The target is a Roadblock/LAMTOR2 domain-containing protein from Gammaproteobacteria, with the sequence: MSNSLHENIEVIESGYEFLLAYAAQGRESDDGSDTRATLSRMSDATVAIVTSLGDEDGEFPAVVVDDSRKAGAAIRLVLGQDKISSELVDNLNASIHLRALLTDLFLLSETGNSNQRD

The starting design is a 71-residue minibinder: SSLYKELMRPIRKAALAFGPEDRERAKKLVKEAFEIMEDKDLSDDEKREKVKEKIQEAQDKVKERRREEAQ

The two are predicted to dock like this:
């Protein structure tokens, strides 16, 4: 079963919570952690968001699609590394691409569905 | 849990707003928030108040740093 847009947003938001915690742990390697699984689920969620919103009209859906593509690319760059340290995740968290997507999602949440009718 | 989701949302918002220049402050906030949420001696209301205080404290420190750099 494919995830809804809401479910994919939840994956990205909860994944970000994991990454914030992981960045603080001072680890040299992701061995024994859920870091790769978390990043993989987030990457899949960015692809699903692009699919869900790719045909929507309007300026803001297009912004979310663009930011989802960019954030997904950054996540996959990190997934390509042999070891995923806390420092690498800290740098991913600081990247403009992941931050832009998360900012879009906060804006959607703050404006609500009724505010998106225009 | 419901309390966890309630408390992590404003922590995520604050961490996002701090940006890369204040990444150490964001990491400290997250660590402190987890310690509060895992403290078995605190009621849910005490956890809410302590997390709120930590967020405000971190936000105030970031604002002070940015003000100083804007000179």
């Amino acid at each position: 079963m494919s995830n809804s847009l809401h479910e994919n947003i939840e994956v990205i938001e909860s994944g970000y919570e994991f990454l914030l915690a992981y960045a603080a742990q001072g680890r040299e390697s992701d061995d024994g952690s859920d870091t790769r699984a978390t990043l993989s689920r987030m990457s899949d969620a960015t692809v699903a968001i692009v699919t869900s919103l790719g045909d929507e009209d309007g300026e803001f859906p297009a912004v979310v699609v663009d930011d989802s593509r960019k954030a997904g690319a950054a996540i996959r760059l990190v997934l390509g590394q042999d070891k995923i340290s806390s420092e690498l995740v800290d740098n991913l968290n600081a990247s403009i691409h992941l931050r832009a997507l998360l900012t879009d999602l906060f804006l959607l949440s703050e404006t609500g569905n009724s505010n998106q009718r225009d | 849990s419901s309390l966890y989701k309630e408390l992590m949302r404003p922590i995520r918002k604050a961490a996002l707003a701090f940006g890369p220049e204040d990444r150490e402050r964001a990491k400290k906030l997250v660590k402190e928030a987890f310690e509060i949420m895992e403290d078995k001696d605190l009621s849910d209301d005490e956890k809410r108040e302590k997390v709120k205080e930590k967020i405000q404290e971190a936000q105030d420190k970031v604002k002070e740093r940015r003000r100083e750099e804007a000179q």

The site is a helical surface on which target Tyr16, Leu20, Ala21, Leu102 and Phe106 offer nonpolar contacts, alongside the acidic target residues Glu13, Glu17 and Asp90. The binder meets it with helices 1 and 2 and the loop between them. Residues below belong to the binder unless assigned to the target. All structures and effects on binding described here are inferred by computation, not measured.

The first variant changes Met8 to Arg, Arg9 to His and Ala15 to Thr, all in helix 1, and ranks worse than the starting design. Originally, Met8 lies against target Glu17 and Ala15 against target Leu20, while Arg9 touches target Phe106, hydrogen-bonds to target Ser109 and forms a salt bridge with target Glu110. The variant cannot be placed reliably, so the responsible substitution is unknown. The starting design remains the incumbent, the best design so far.

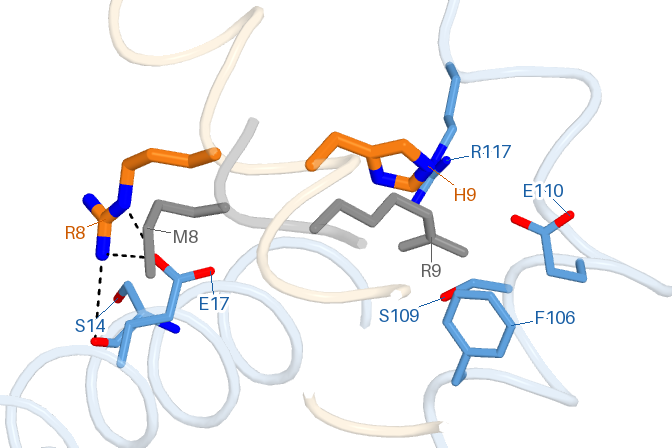
Met8 to Arg and Arg9 to His near target Glu17, Phe106 and Glu110, with old side chains gray, new ones orange and target residues blue. The close-ups each come from a single predicted structure, whose polar contacts are dashed; the discussion ignores those that don't recur across predictions.

Changing Ser43 to Thr leaves predicted affinity essentially unchanged. Neither side chain at this loop position makes a lasting contact with the target. Elsewhere, Val30 gains a contact with target Ala21 without evident benefit, and the substitution is not kept.

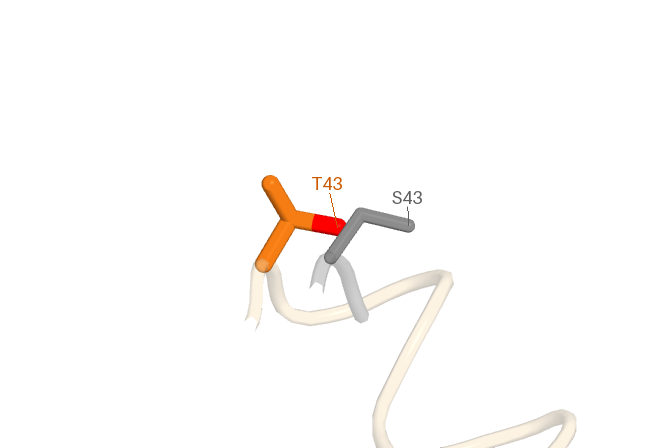
Ser43 to Thr, with no target residue near enough to be drawn.

Leu16 to Trp, in helix 1, is predicted to destabilize the complex. The leucine rests against target Arg99 and Leu102 and makes a backbone hydrogen bond to the former. No dependable binding arrangement emerges for the variant, leaving the cause unresolved.

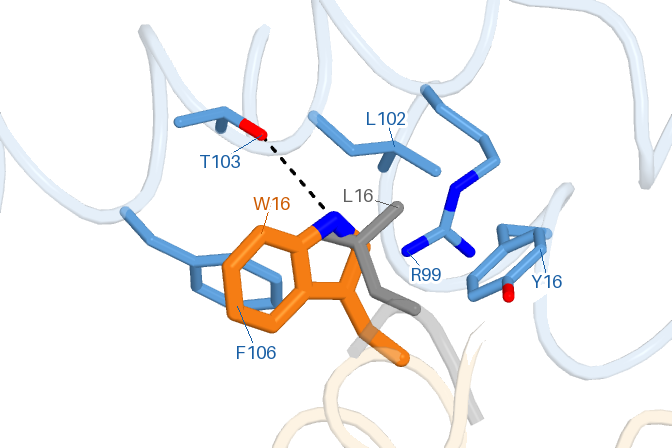
Leu16 to Trp beside target Tyr16, Arg99, Leu102, Thr103 and Phe106.

With Arg23 to Tyr, in helix 2, predicted affinity decreases. Arg23 forms a salt bridge with target Asp90, hydrogen-bonds to target Asn91 and touches target Ala94. A rigid aromatic ring may suit this polar patch poorly, although the variant's own contacts are uncertain.

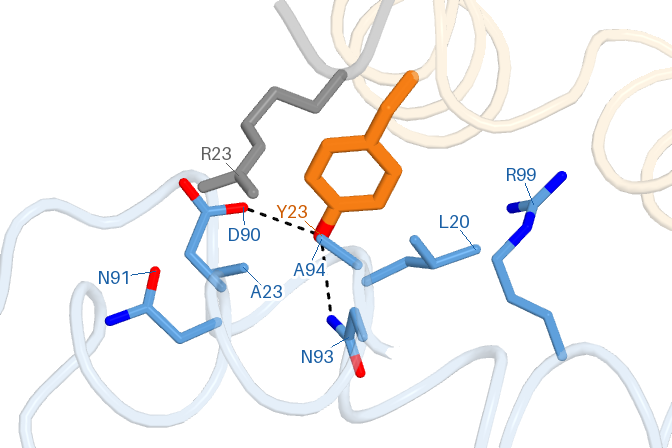
Arg23 to Tyr near target Asp90, Asn91 and Ala94.

A variant combining Arg12 to Ser, Lys13 to Arg and Arg23 to Gln ranks far better. In helix 1, Ser12 gives up the arginine's salt bridges to target Glu13 and Glu17, retaining only contact with target Tyr16. Arg13 stays against target Phe106, as the lysine does, and adds a salt bridge to target Glu13. Gln23 keeps contact with target Ala94 but loses the arginine's polar bonds.

Meanwhile, the unchanged Arg9 gains salt bridges to target Glu10, Glu13 and Glu17. A small residue at position 12 may let the neighboring arginines reach this acidic cluster, but no single substitution can be credited. All three carry forward in the new incumbent.

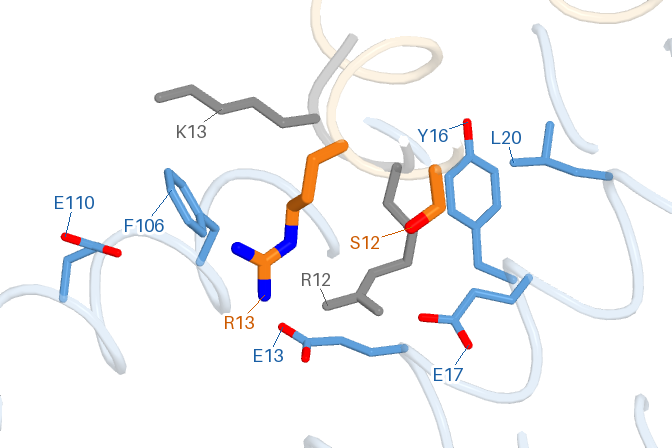
Arg12 to Ser and Lys13 to Arg near target Glu13, Tyr16, Glu17 and Phe106.

Predicted affinity decreases sharply on changing Leu16 to Ile. Isoleucine touches target Tyr16 and Leu102 but loses both the packing and the backbone hydrogen bond with target Arg99, and Val30 parts from target Ala24. Because the two side chains are isomers, the likely problem is shape, with isoleucine branching closer to the backbone.

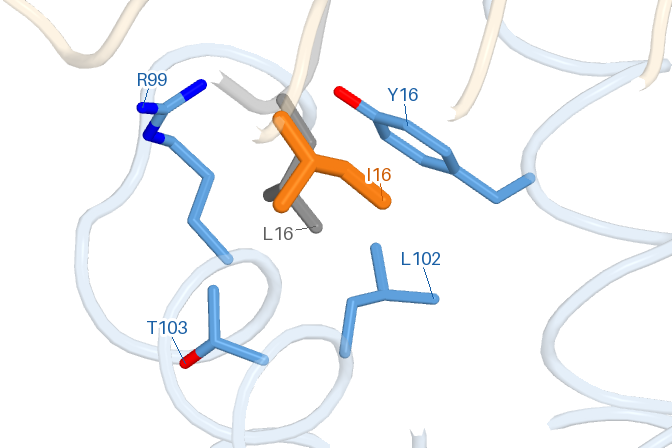
Leu16 to Ile among target Tyr16, Arg99, Leu102 and Thr103.

Met8 to Tyr is predicted to destabilize the complex substantially. The flexible methionine lies along target Glu17, where a stiff ring may be harder to accommodate. The variant yields no trustworthy bound structure in which to check this.

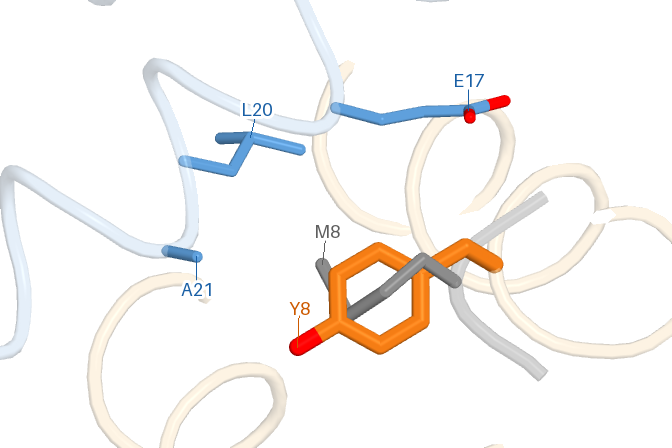
Met8 to Tyr near target Glu17, Leu20 and Ala21.

Together, Ser12 to Met, Arg13 to Lys and Arg25 to Leu rank far worse. In the incumbent, Ser12 touches target Tyr16, Arg13 engages target Glu13 and Phe106, and Arg25 in helix 2 has no persistent target partner. Renewed bulk at position 12 is a plausible cause, but the variant's placement is uncertain and the effects cannot be separated.

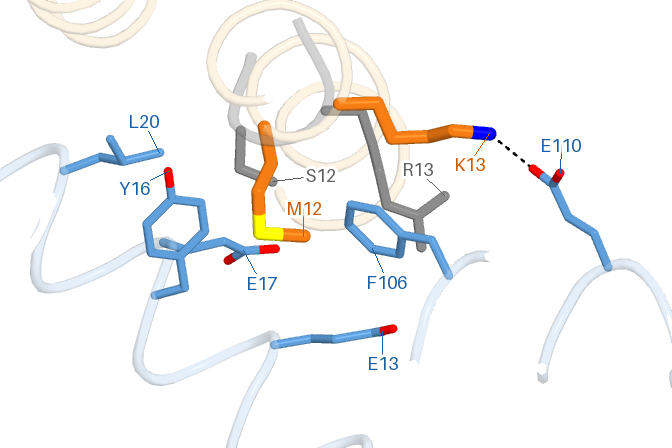
Ser12 to Met and Arg13 to Lys near target Glu13, Tyr16 and Phe106.

The next variant changes Arg13 to Asn, Ala15 to Tyr and Gly19 to Trp, and predicted affinity decreases greatly. Neutral asparagine cannot preserve the salt bridge to target Glu13. Large rings also replace an alanine set against target Leu20 and a loop glycine that only grazes target Arg99. Lost charge and crowding could both contribute, though no reliable geometry supports either explanation.

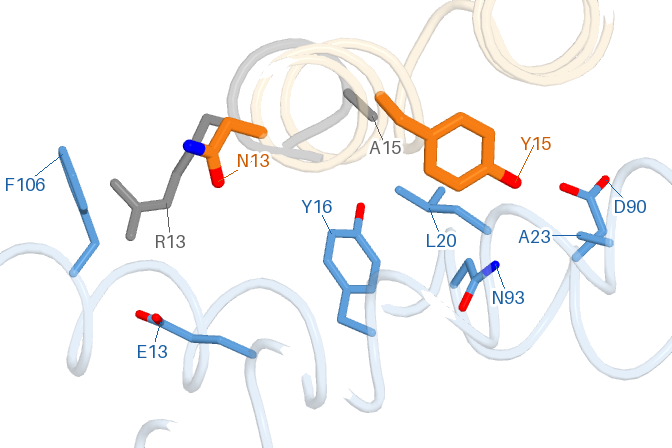
Ala15 to Tyr and Arg13 to Asn near target Glu13, Leu20 and Phe106, with the variant laid onto the incumbent's pose.

Gln23 to Lys ranks worse than the incumbent. The lysine forms a salt bridge with target Asp90 but gives up the glutamine's contact with target Ala94. Complementary charge apparently does not compensate, perhaps because an ion pair must compete with water.

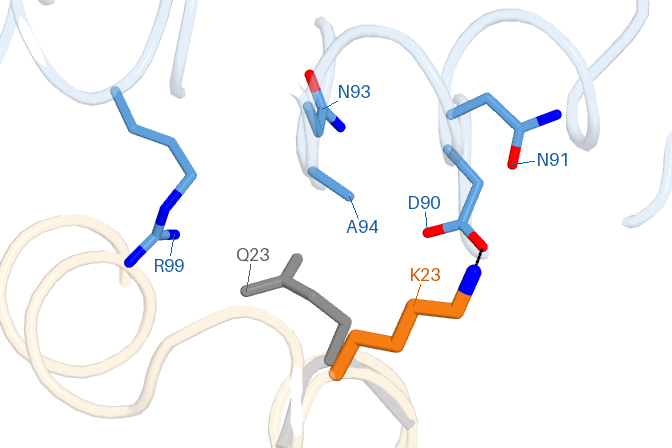
Gln23 to Lys near target Asp90, Asn91 and Ala94.

Combining Arg9 to Tyr, Pro20 to Leu and Phe34 to Arg is predicted to destabilize the complex strongly. Tyr9 merely touches target Glu10, replacing the salt bridges to target Glu10, Glu13 and Glu17. In the loop, Leu20 meets target Ala94 and Arg99 more fully than the proline does, and in helix 2, Arg34 keeps contact with target Ala21 while pairing with target Glu17. Other polar bonds appear, including one from Lys5 to target Glu10, but Ser12, Arg13 and Ala15 lose their respective links to target Tyr16, Glu13 and Leu20. The losses along helix 1 probably outweigh the gains.

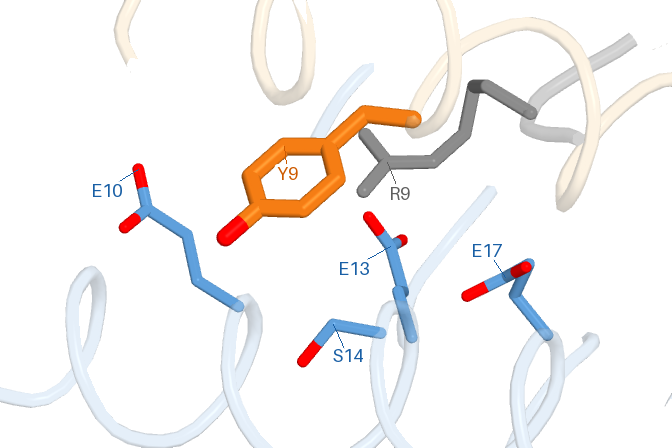
Arg9 to Tyr facing target Glu10, Glu13, Ser14 and Glu17.

Leu16 to Trp, now made on the incumbent carrying Ser12, Arg13 and Gln23, is predicted to stabilize the complex. Where leucine lies against target Arg99 and Leu102, the indole spreads across target Tyr16, Leu102, Thr103 and Phe106. The backbone hydrogen bond to target Arg99 persists, joined by another to target Tyr16 and a hydrogen bond to target Thr103. Elsewhere, Gln23 gains a hydrogen bond to the backbone of target Asp90.

The same substitution ranks worse in the starting design, so its value depends on its surroundings. Removing the long Arg12 side chain, one helical turn away, may be what makes room for the ring. Trp16 joins the incumbent.

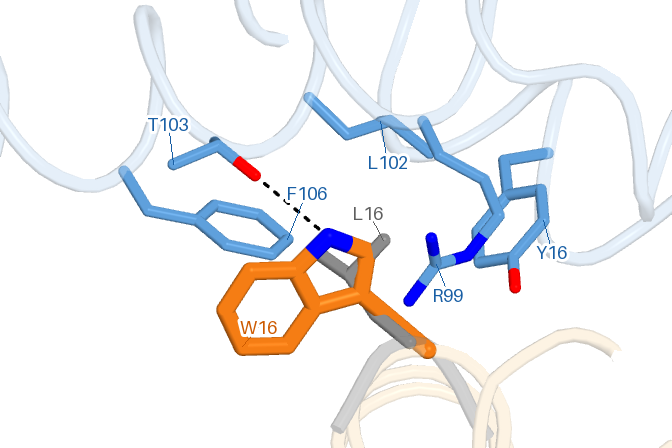
Leu16 to Trp among target Tyr16, Arg99, Leu102, Thr103 and Phe106.

Ser12 to Thr ranks far worse. Threonine still touches target Tyr16 but no longer target Glu17. Arg9 also loses target Glu17, and Ala15 loses target Leu20, while Tyr4 gains contact with target Glu17 and Pro20 with target Ala94. One added methyl group seems enough to alter how helix 1 sits.

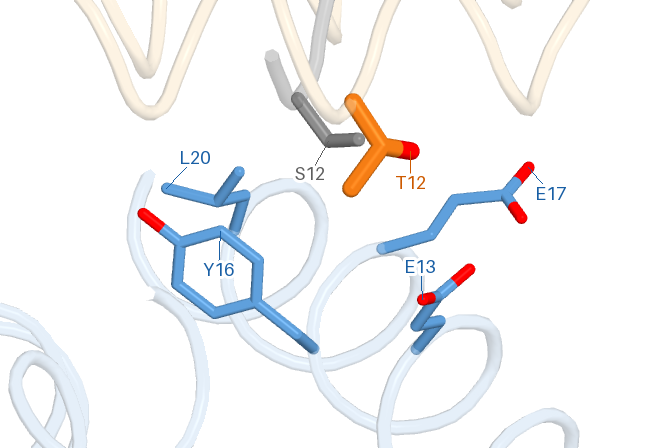
Ser12 to Thr near target Glu13, Tyr16, Glu17 and Leu20.

With Met8 to Lys, Ser12 to Tyr and Arg13 to Tyr, predicted affinity decreases steeply. The replaced residues together contact target Glu13, Tyr16, Glu17 and Phe106. The variant has no well-defined position on the target, but bulk at position 12 and the loss of charge at position 13 are reasonable suspects.

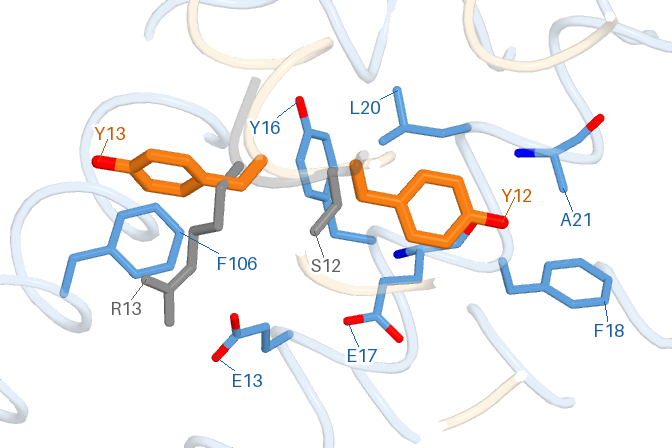
Ser12 to Tyr and Arg13 to Tyr near target Glu13, Tyr16, Glu17 and Phe106, with the variant laid onto the incumbent's pose.

Ala15 to Glu is predicted to destabilize the complex severely. The glutamate maintains contact with target Leu20 and adds a hydrogen bond to target Tyr16 and a salt bridge to target Arg99. However, both Ser12 and Trp16 lose their hold on target Tyr16. The new polar bonds appear to come at the expense of more valuable packing around that ring.

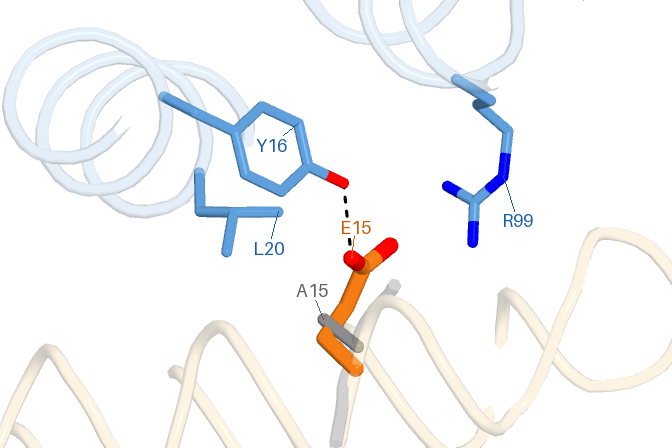
Ala15 to Glu beside target Tyr16, Leu20 and Arg99.

A variant carrying Ser12 to Met, Ala15 to Val and Gln23 to Arg ranks far worse. The binder docks differently, with Met12 against target Thr103 and Phe106 instead of target Tyr16 and Glu17. Val15 and Arg23 find no consistent partners, forfeiting contacts with target Leu20, Asp90 and Ala94. The larger side chains may collectively be incompatible with the incumbent's orientation.

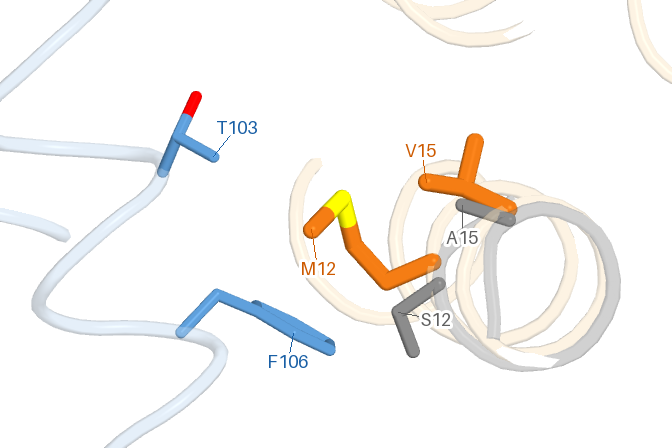
Ser12 to Met and Ala15 to Val with target Thr103 and Phe106, the old binder laid onto the new pose.

On changing Phe34 to Leu, predicted affinity increases. Both side chains rest against target Ala21, while contacts from Ser12 to target Glu17 and from Lys31 to target Ala24 disappear. These changes do not explain the gain. Leu34 is retained in the new incumbent.

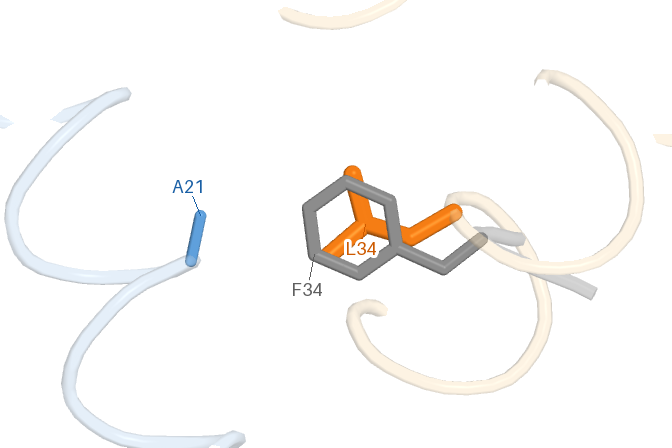
Phe34 to Leu beside target Ala21.

Gln23 to Leu is predicted to destabilize the complex greatly. Leucine preserves contact with target Ala94 but cannot reproduce the glutamine's hydrogen bonds to target Asp90, including the one to its backbone. Trp16 also loses its backbone hydrogen bond to target Tyr16, and Pro20 and Val30 separate from target Arg99 and Ala24, respectively. The amide probably helps position this end of helix 2, and Gln23 stays.

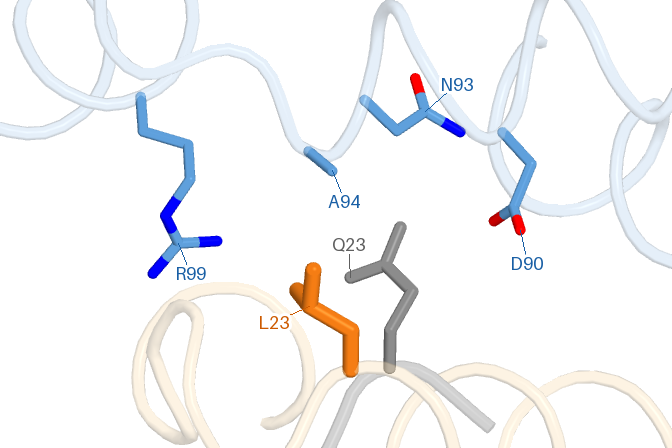
Gln23 to Leu near target Asp90, Asn93, Ala94 and Arg99.

The best design overall carries Arg12 to Ser, Lys13 to Arg, Leu16 to Trp, Arg23 to Gln and Phe34 to Leu. It ranks far better than the starting design, and its interface is predicted with confidence.

Its sequence is: SSLYKELMRPISRAAWAFGPEDQERAKKLVKEALEIMEDKDLSDDEKREKVKEKIQEAQDKVKERRREEAQ

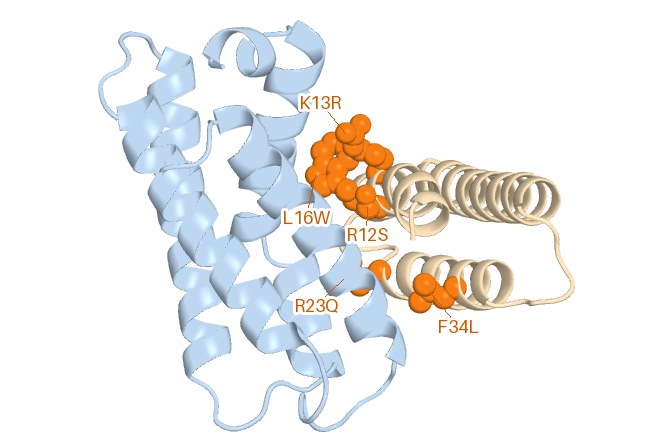
The final complex, with the target pale blue, the binder pale orange and the side chains that differ from the start shown as orange spheres.

Against this target, the predictions favor arginines at binder positions 9 and 13, facing the acidic cluster of target Glu10, Glu13 and Glu17, although neither position is varied alone. They favor a flexible Met8 over tyrosine, and small side chains at positions 12 and 15, where serine and alanine meet target Tyr16 and Leu20. In that setting, tryptophan is preferred at position 16, spanning target Tyr16, Leu102, Thr103 and Phe106. On helix 2, they favor a neutral, hydrogen-bonding Gln23 at target Asp90 and leucine over phenylalanine at position 34. The unvaried Lys27 pairs with target Asp90, and Val30 covers target Leu20 and Ala24.

The predictions disfavor added bulk at positions 12 and 15, isoleucine at position 16, and leucine, tyrosine or lysine at position 23. They also weigh against gaining a salt bridge at the cost of existing packing, particularly around target Tyr16.